# Substitution by substitution: a minibinder against PurQ

The target was PurQ from Actinomycetota, a subunit of phosphoribosylformylglycinamidine synthase, an enzyme of purine biosynthesis. The site was made largely of loops, bordered by helices and strands, and mixed charged side chains with leucines and aromatic rings.

Target sequence: MMRVGVVTFPGTLDDQDAARAVRLAGAEAVPLWHADHDLRGVDAVFLPGGFSYGDYLRCGAISRFAPLMEELIPAAKAGLPVLGTCNGFQILCEAHLLPGALTRNAGLHYLCRDQGIRVENNATAWTGQFDQGQEILLPIKHGEGRYVADAATLAELERAGRVVFRYTGGNPNGSLNDIAGICNEAGNVVGLMPHPEHAVEELTGAPSVDGRGFFTSILKKLVTA

Starting minibinder, 89 residues: GSWPYDPKLMNPKANEKLYEKLMKIVKKYKNDPEKMGEEFKKELQKFKEKQGLTEEQAYRVFLRYRRKFEKALYELGINPYIVFKGLFQ

The two are predicted to dock like this:
Amino acid sequence: MMRVGVVTFPGTLDDQDAARAVRLAGAEAVPLWHADHDLRGVDAVFLPGGFSYGDYLRCGAISRFAPLMEELIPAAKAGLPVLGTCNGFQILCEAHLLPGALTRNAGLHYLCRDQGIRVENNATAWTGQFDQGQEILLPIKHGEGRYVADAATLAELERAGRVVFRYTGGNPNGSLNDIAGICNEAGNVVGLMPHPEHAVEELTGAPSVDGRGFFTSILKKLVTA
Amino acid sequence: GSWPYDPKLMNPKANEKLYEKLMKIVKKYKNDPEKMGEEFKKELQKFKEKQGLTEEQAYRVFLRYRRKFEKALYELGINPYIVFKGLFQ
């Protein structure tokens, strides 16, 4: 059985949702605690979202120093598949596994709605079960989801096909180039602001079941690898 | 893995009553987030027991309303983690 690590930091809210999404897709969800130096032999890692205490204790900035990150960063650079959603995306940027940063929404409002995005790259570890150009509907819930990067970084992301998702139907938060999610050079590390772990079951208030594709993609990838 | 259907999640009167009770707790304890969290936990436990649900099932019912509570708490300046911590172990 494929084993997917689900990471918990102080302030994580969505780790139980992530674990259930992994189990529903047919894999074992393995809890990984931020203060442990052990990835527990997992085949992939999912960093779910949550809230941090205060601005100077932002989850992303503190989390990159967690003992677990000392193991995760080299493993991700060596090819371990990693998914970060919302706060998890922020953590990946702070750890320099992904470029750029997530900042306060341009409108300065907390967003809580269902949001369309388009799959710009279906060749990552987490997107293989989507069609190229497919539009999917996922929930968003964030106050700091505005993706920013300098011009050289944005140009490289565009040139190299590393923009994985773009917002459709309007840009909710002012993210540059409508970027909703990106990947690293190898395509094994993916970060996005929407929450696929909240879009896997019809009866839980999800706007769709489009989040299932993330988890079936990684399981298919791991089986064929 | 299959994507299971669970008929216990289909009690709309009980689910809507839970939502109303939890929203009243938000309003009543808006100035005391730790107490709000204690009252949330108590009410969810009562709901779980009354409806004969497992922890997992009760959590799935709560998920229908969770984003509405997250938005409401954020608008009150309350970190939802304080309220939601320990609700489902």

All structures and outcomes here were predicted by computation, and none was checked by experiment. A script made each set of substitutions on the best design so far, called the template, beginning with the starting sequence.

## 1. p.Glu16Asp

With p.Glu16Asp, the design ranked level with the template. Binder position 16, in the first helix, had no steady contact with PurQ as either residue. Shortening the side chain while keeping its charge probably changed little that the target could sense.

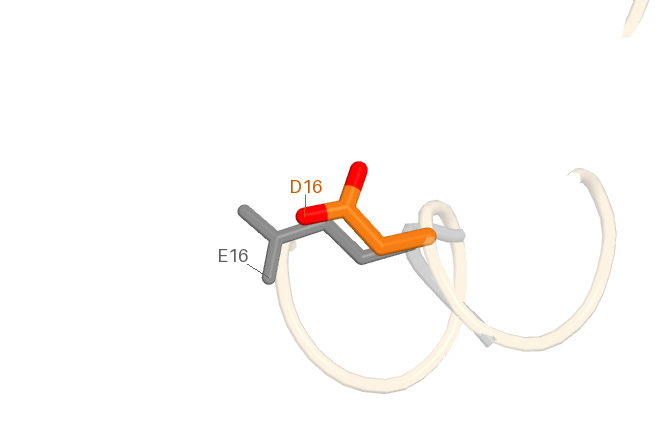
The p.Glu16Asp site, with the old side chain gray and the new one orange; target residues, blue in close-ups, are too distant to appear here. Each close-up shows one of several predicted models, with close polar atoms joined by dashes; some don't hold up in repeat predictions, and the text doesn't count them.

## 2. p.Glu56Val

The p.Glu56Val design ranked lower. Glu56, in the binder's third helix, had formed a salt bridge with target Arg20, and with valine the binder could not be placed reliably. Valine has no charge to offer arginine and is less suited to a helix, either of which could explain the drop.

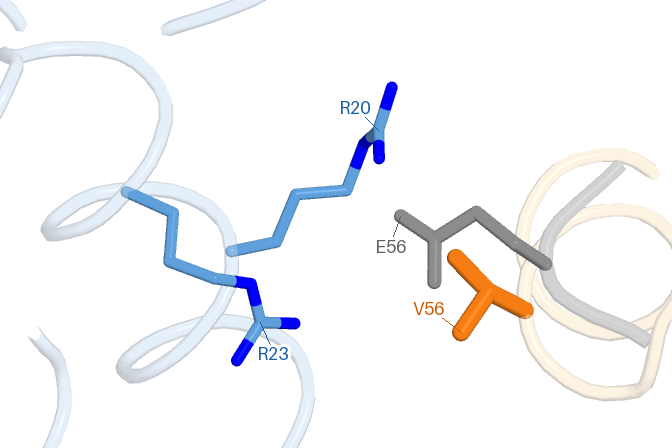
The p.Glu56Val substitution beside target Arg20 and Arg23.

## 3. p.Glu56Phe + p.Tyr59Thr

Together, p.Glu56Phe + p.Tyr59Thr came out behind in the prediction. The partner for target Arg20 was again removed, along with a tyrosine that had rested against target Gln16 and Asp17 and hydrogen-bonded to the latter. Threonine's hydroxyl has a much shorter reach, but the new pose was uncertain and neither substitution could be singled out.

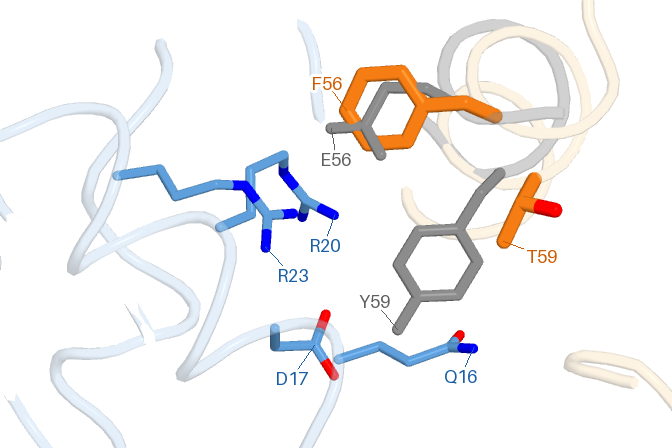
The p.Glu56Phe + p.Tyr59Thr design laid onto the template's pose, with target Gln16, Asp17, Arg20 and Arg23.

## 4. p.Trp3Phe

Substitution p.Trp3Phe left the ranking about where it was. In the binder's opening loop, tryptophan had lain against target Leu24, Ala25, Val200 and Arg212. Phenylalanine touched target Leu24 and Glu201, while binder Pro4 lost its own contact with that leucine. A smaller aromatic ring apparently sufficed, but the template kept tryptophan.

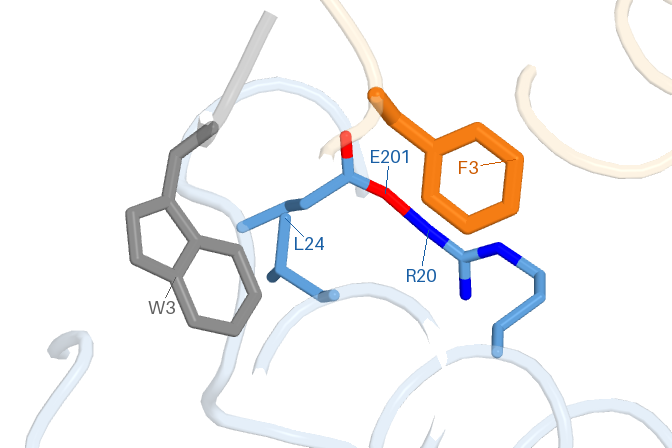
The p.Trp3Phe site with the old binder laid onto the new pose, near target Arg20, Leu24 and Glu201.

## 5. p.Leu63Glu

The design carrying p.Leu63Glu ranked lower. Leucine had packed from the binder's third helix against target Thr204, whereas glutamate gave no dependable pose. The likely cost was replacing nonpolar packing with a negative charge near target Asp17.

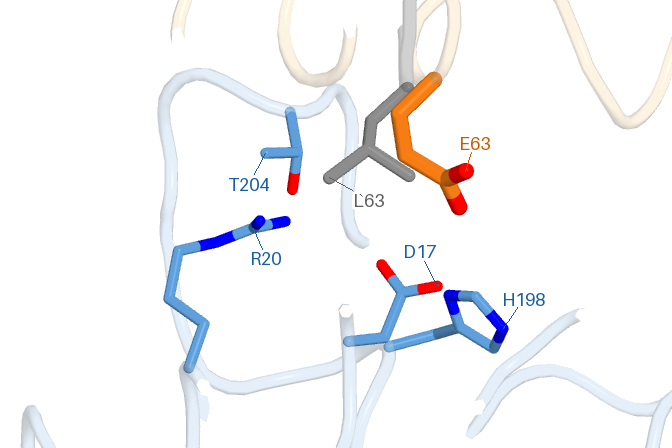
The p.Leu63Glu substitution among target Asp17, Arg20, His198 and Thr204.

## 6. p.Phe84Glu

The prediction put p.Phe84Glu about even with the template, which stayed in place. Both side chains, in the binder's fourth helix, touched target Leu13, glutamate perhaps through its nonpolar stem. Elsewhere, binder Ile82 gained packing against target Tyr53, and binder Glu70 lost packing against target Lys141.

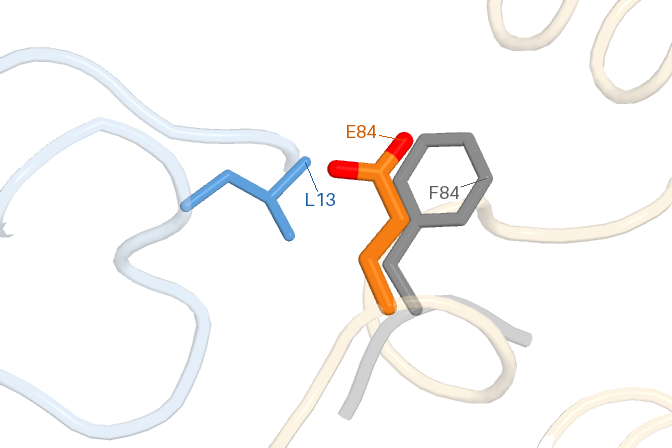
The p.Phe84Glu substitution next to target Leu13.

## 7. p.Glu70Lys

With p.Glu70Lys, the design came out far behind. Glu70, in the binder's third helix, had packed against target Lys141 and formed a salt bridge with it, despite sitting near the like-charged target Asp14. Lysine left the binder's placement unresolved. Repulsion from Lys141 plausibly outweighed any attraction to that aspartate.

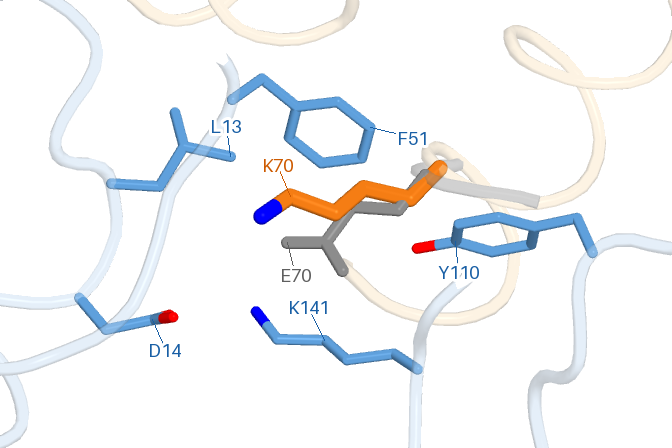
The p.Glu70Lys design laid onto the template's pose, with target Leu13, Asp14, Phe51, Tyr110 and Lys141.

## 8. p.Glu56Tyr + p.Arg67Thr

The pair p.Glu56Tyr + p.Arg67Thr ranked lower. Binder Glu56 had paired with target Arg20, while binder Arg67 had bridged to target Asp114 and lain against Cys112 and Pro139 on the target's strands. The neutral replacements yielded no trustworthy pose. Lost charge pairing was a reasonable explanation, although each substitution's share remained unknown.

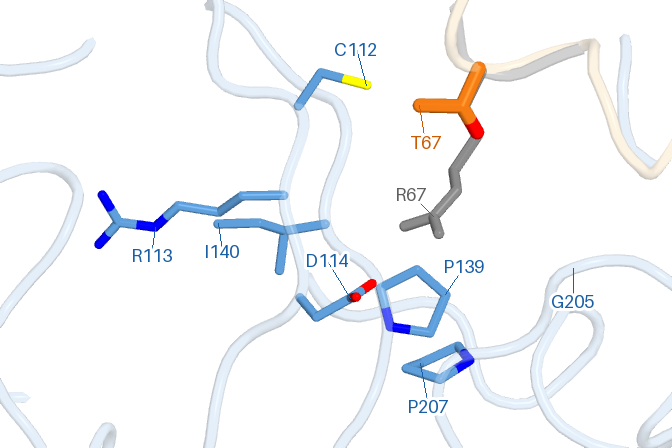
The p.Arg67Thr site laid onto the template's pose, with target residues including Cys112, Asp114 and Pro139.

## 9. p.Ala72Val + p.Phe84Leu

The pair p.Ala72Val + p.Phe84Leu ranked far higher and became the template. Binder position 72, in the third helix, had no steady target contact before or after, and leucine at 84 met target Leu13 as phenylalanine had. New packing appeared elsewhere: binder Pro4, Arg64 and Arg67 reached target Glu201, Gly205 and Lys141, respectively. Binder Arg66 stopped packing against target Leu13.

These scattered changes suggested that the binder had settled a little differently, perhaps through altered internal packing. The gain could not be assigned to either substitution alone.

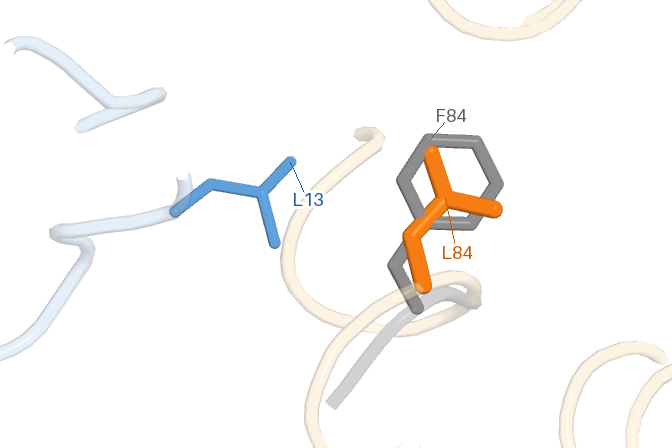
The p.Phe84Leu substitution next to target Leu13.

## 10. p.Arg60Leu + p.Phe88Tyr

Against the new template, p.Arg60Leu + p.Phe88Tyr came out behind. Arg60, in the binder's third helix, had formed a salt bridge with target Glu201 and touched target Thr204 and Arg20. Leucine kept only the Arg20 contact. Near the binder's end, Tyr88 retained a backbone hydrogen bond to target Gln16 and added packing against it and target Leu13.

Binder Tyr59 also lost its hydrogen bond to target Asp17, and binder Pro4 and Arg64 lost their recently gained packing. The lost salt bridge may have mattered more than relieving the repulsion between two arginines, though this design did not isolate it.

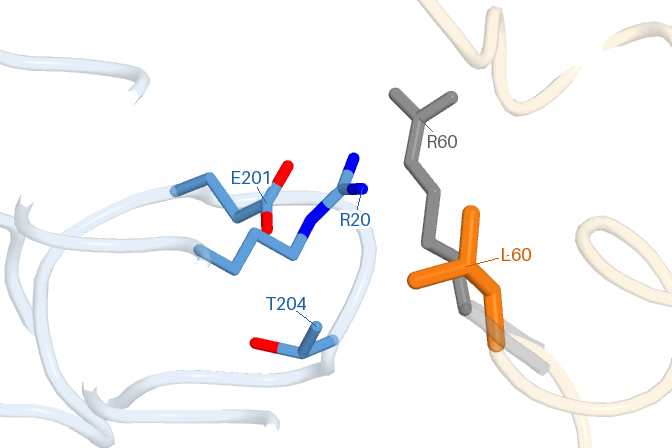
The p.Arg60Leu substitution with target Arg20, Glu201 and Thr204.

## 11. p.Phe88Ala

On its own, p.Phe88Ala ranked lower. Alanine touched target Gln16 but lacked the backbone hydrogen bond to it, and binder Pro4 and Ile82 lost contact with target Glu201 and Tyr53, respectively. Since alanine has the same backbone groups, the large ring may have helped position the binder's tail.

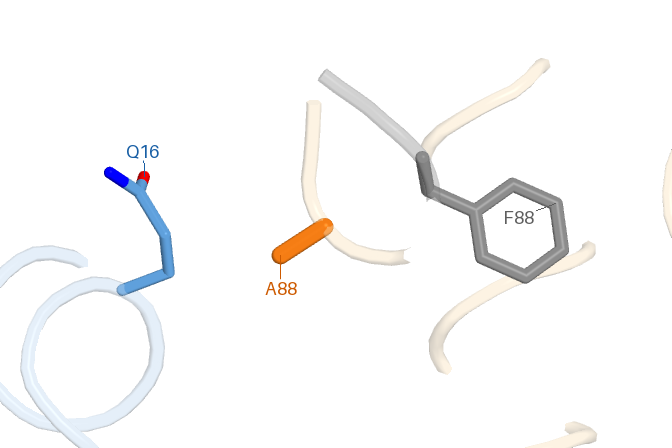
The p.Phe88Ala substitution beside target Gln16.

## 12. p.Ile82Leu

The p.Ile82Leu design roughly tied with the template and was not carried forward. From the binder's fourth helix, either isomer rested against target Tyr53, consistent with their similar size and chemistry. Binder Phe88 lost its backbone hydrogen bond to target Gln16, suggesting that this bond alone was not decisive.

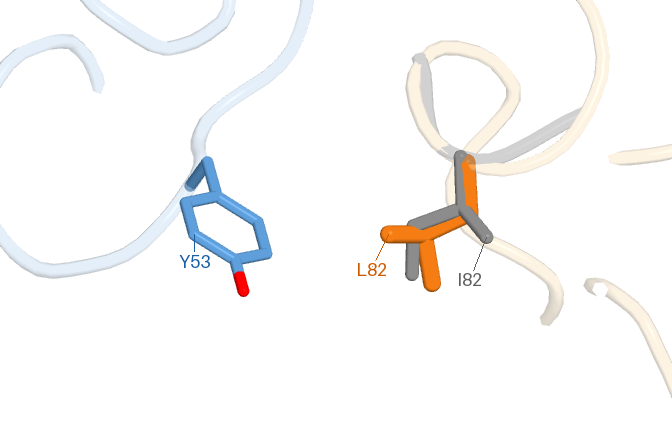
The p.Ile82Leu substitution beside target Tyr53.

## 13. p.Ser2Thr + p.Tyr81Phe

Combining p.Ser2Thr + p.Tyr81Phe put the design behind in the prediction. Binder Ser2 had only grazed target Leu24, and threonine made no lasting contact. In the binder's fourth helix, Phe81 lay against target Gly11 and Thr12 as tyrosine had.

Binder Lys85 gained a salt bridge to target Asp15, packing against target Leu13 and a hydrogen bond to the target's Thr12 backbone, while binder Phe88 lost its bond to target Gln16. These contacts did not explain the decline.

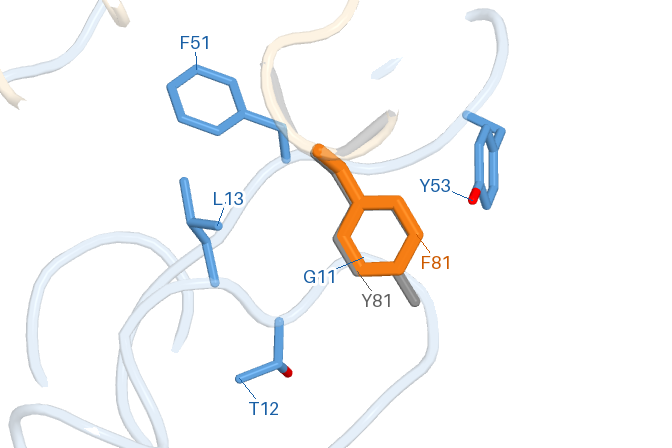
The p.Tyr81Phe substitution with target Gly11, Thr12, Leu13, Phe51 and Tyr53.

## 14. p.Leu84Pro

Substitution p.Leu84Pro ranked far lower. Proline gave up leucine's contact with target Leu13, and binder Pro4, Glu70 and Ile82 lost packing against target Glu201, Phe51 and Tyr53, respectively. Even glutamate had been tolerated here in the earlier template, so the probable cause was proline's backbone, which cannot donate a helical hydrogen bond and may have distorted the fourth helix.

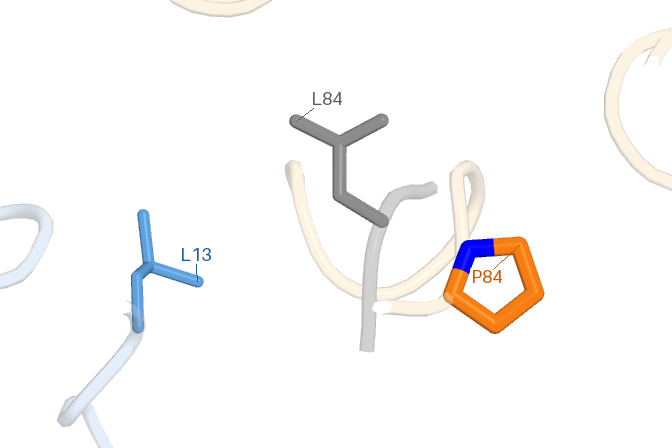
The p.Leu84Pro substitution next to target Leu13.

## 15. p.Arg64Lys + p.Tyr74Met

The ranking hardly moved with p.Arg64Lys + p.Tyr74Met, and the template was retained. Both positions lay in the binder's third helix. Lysine preserved the packing and backbone-to-backbone hydrogen bond with target Thr204, but lost arginine's bond to the target's Leu203 backbone and its contact with target Gly205. Methionine covered target Phe51 and Tyr110 as tyrosine had. Although some other contacts shifted, both replacements seemed to keep enough of the original chemistry.

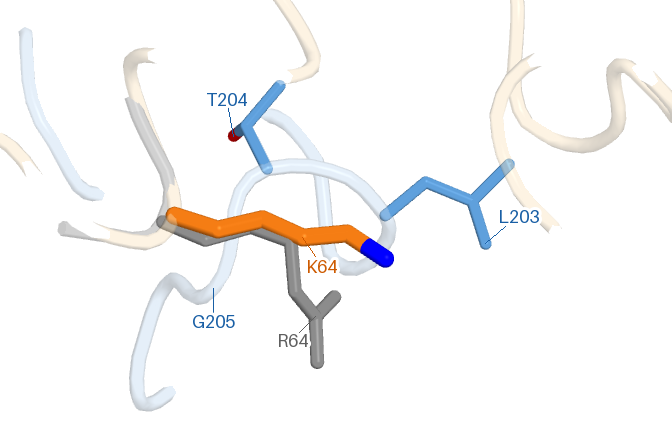
The p.Arg64Lys substitution along target Leu203, Thr204 and Gly205.

## 16. p.Met10Gln

With p.Met10Gln, the design came out ahead and became the template. Both residues, in the binder's opening loop, leaned on target Leu203, and binder Ile82 lost its contact with target Tyr53. The contacts offered no clear reason for the gain. Possibly a polar tip suited this loop position while the stem maintained the packing.

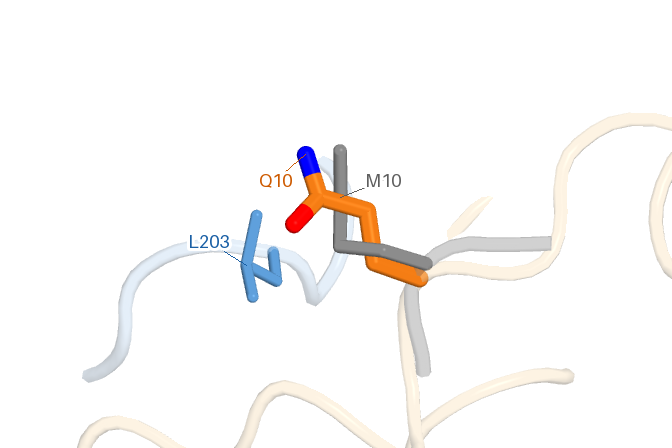
The p.Met10Gln substitution beside target Leu203.

## 17. p.Pro12Leu + p.Ile82Leu

The design with p.Pro12Leu + p.Ile82Leu came out far behind. Neither position held a steady target contact before or after. Yet binder Tyr5 and Leu9 lost packing against target Glu202 and Leu203, respectively, and binder Phe88 lost its bond to target Gln16. Binder Asn79 gained a hydrogen bond to the target's Phe51 backbone.

Because p.Ile82Leu had been neutral in the previous template, p.Pro12Leu was the likelier cause. A rigid proline in the first helix may have oriented the loop before it.

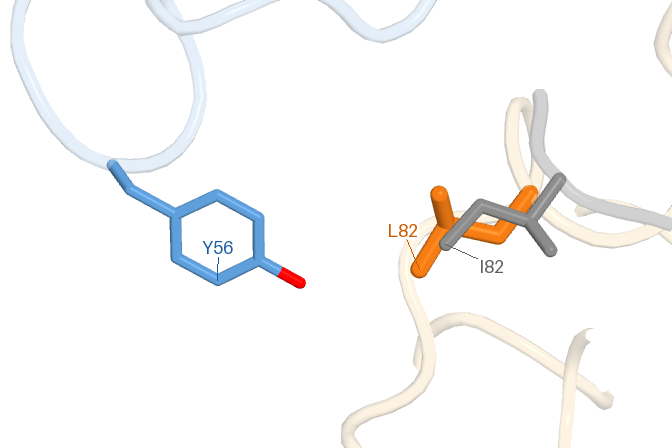
The p.Ile82Leu substitution near target Tyr56.

## The resulting binder

The best was design 16, which carried p.Met10Gln + p.Ala72Val + p.Phe84Leu. It ranked far higher than the starting design, and its interface was predicted with confidence.

Final sequence: GSWPYDPKLQNPKANEKLYEKLMKIVKKYKNDPEKMGEEFKKELQKFKEKQGLTEEQAYRVFLRYRRKFEKVLYELGINPYIVLKGLFQ

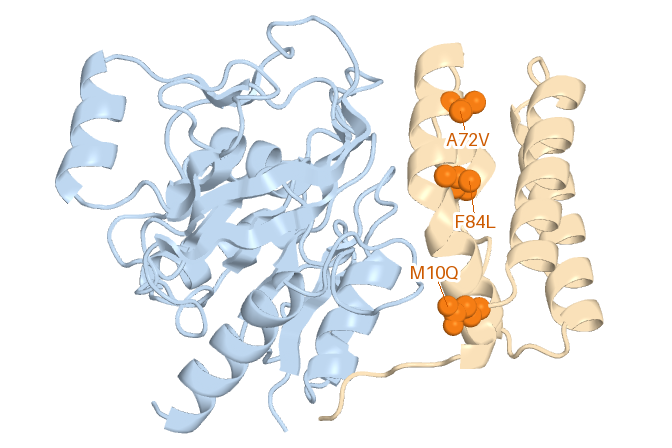
The final complex, with the target pale blue, the binder pale orange and side chains that differ from the start as orange spheres.

## What PurQ wanted from a binder

The predictions favored a third helix with charges matched to the target. The clearest cases were binder Glu70 opposite target Lys141 and binder Glu56 opposite target Arg20. Binder Arg60, paired with target Glu201, and binder Arg67, against the target's strands, also looked worth keeping, though each was changed only alongside another residue. Binder Arg66 bridged target Asp14 and Asp17 but was never varied.

Around those charges, the favored packing placed binder Leu63 against target Thr204, binder Leu84 against target Leu13, and an aromatic ring at binder position 3 against target Leu24. The best design also kept binder Tyr59, Tyr81 and Phe88 along the target stretch from Gly11 to Asp17. Within the binder, glutamine was preferred to methionine at position 10, Val72 and Leu84 were favored as a pair, and Lys64 with Met74 was tolerated.

The predictions argued against reversing the charge at binder position 70, removing it at 56, adding an acid at 63, trimming 88 to alanine or putting proline at 84. Replacing binder Pro12 also looked risky, even though it made no steady contact with PurQ.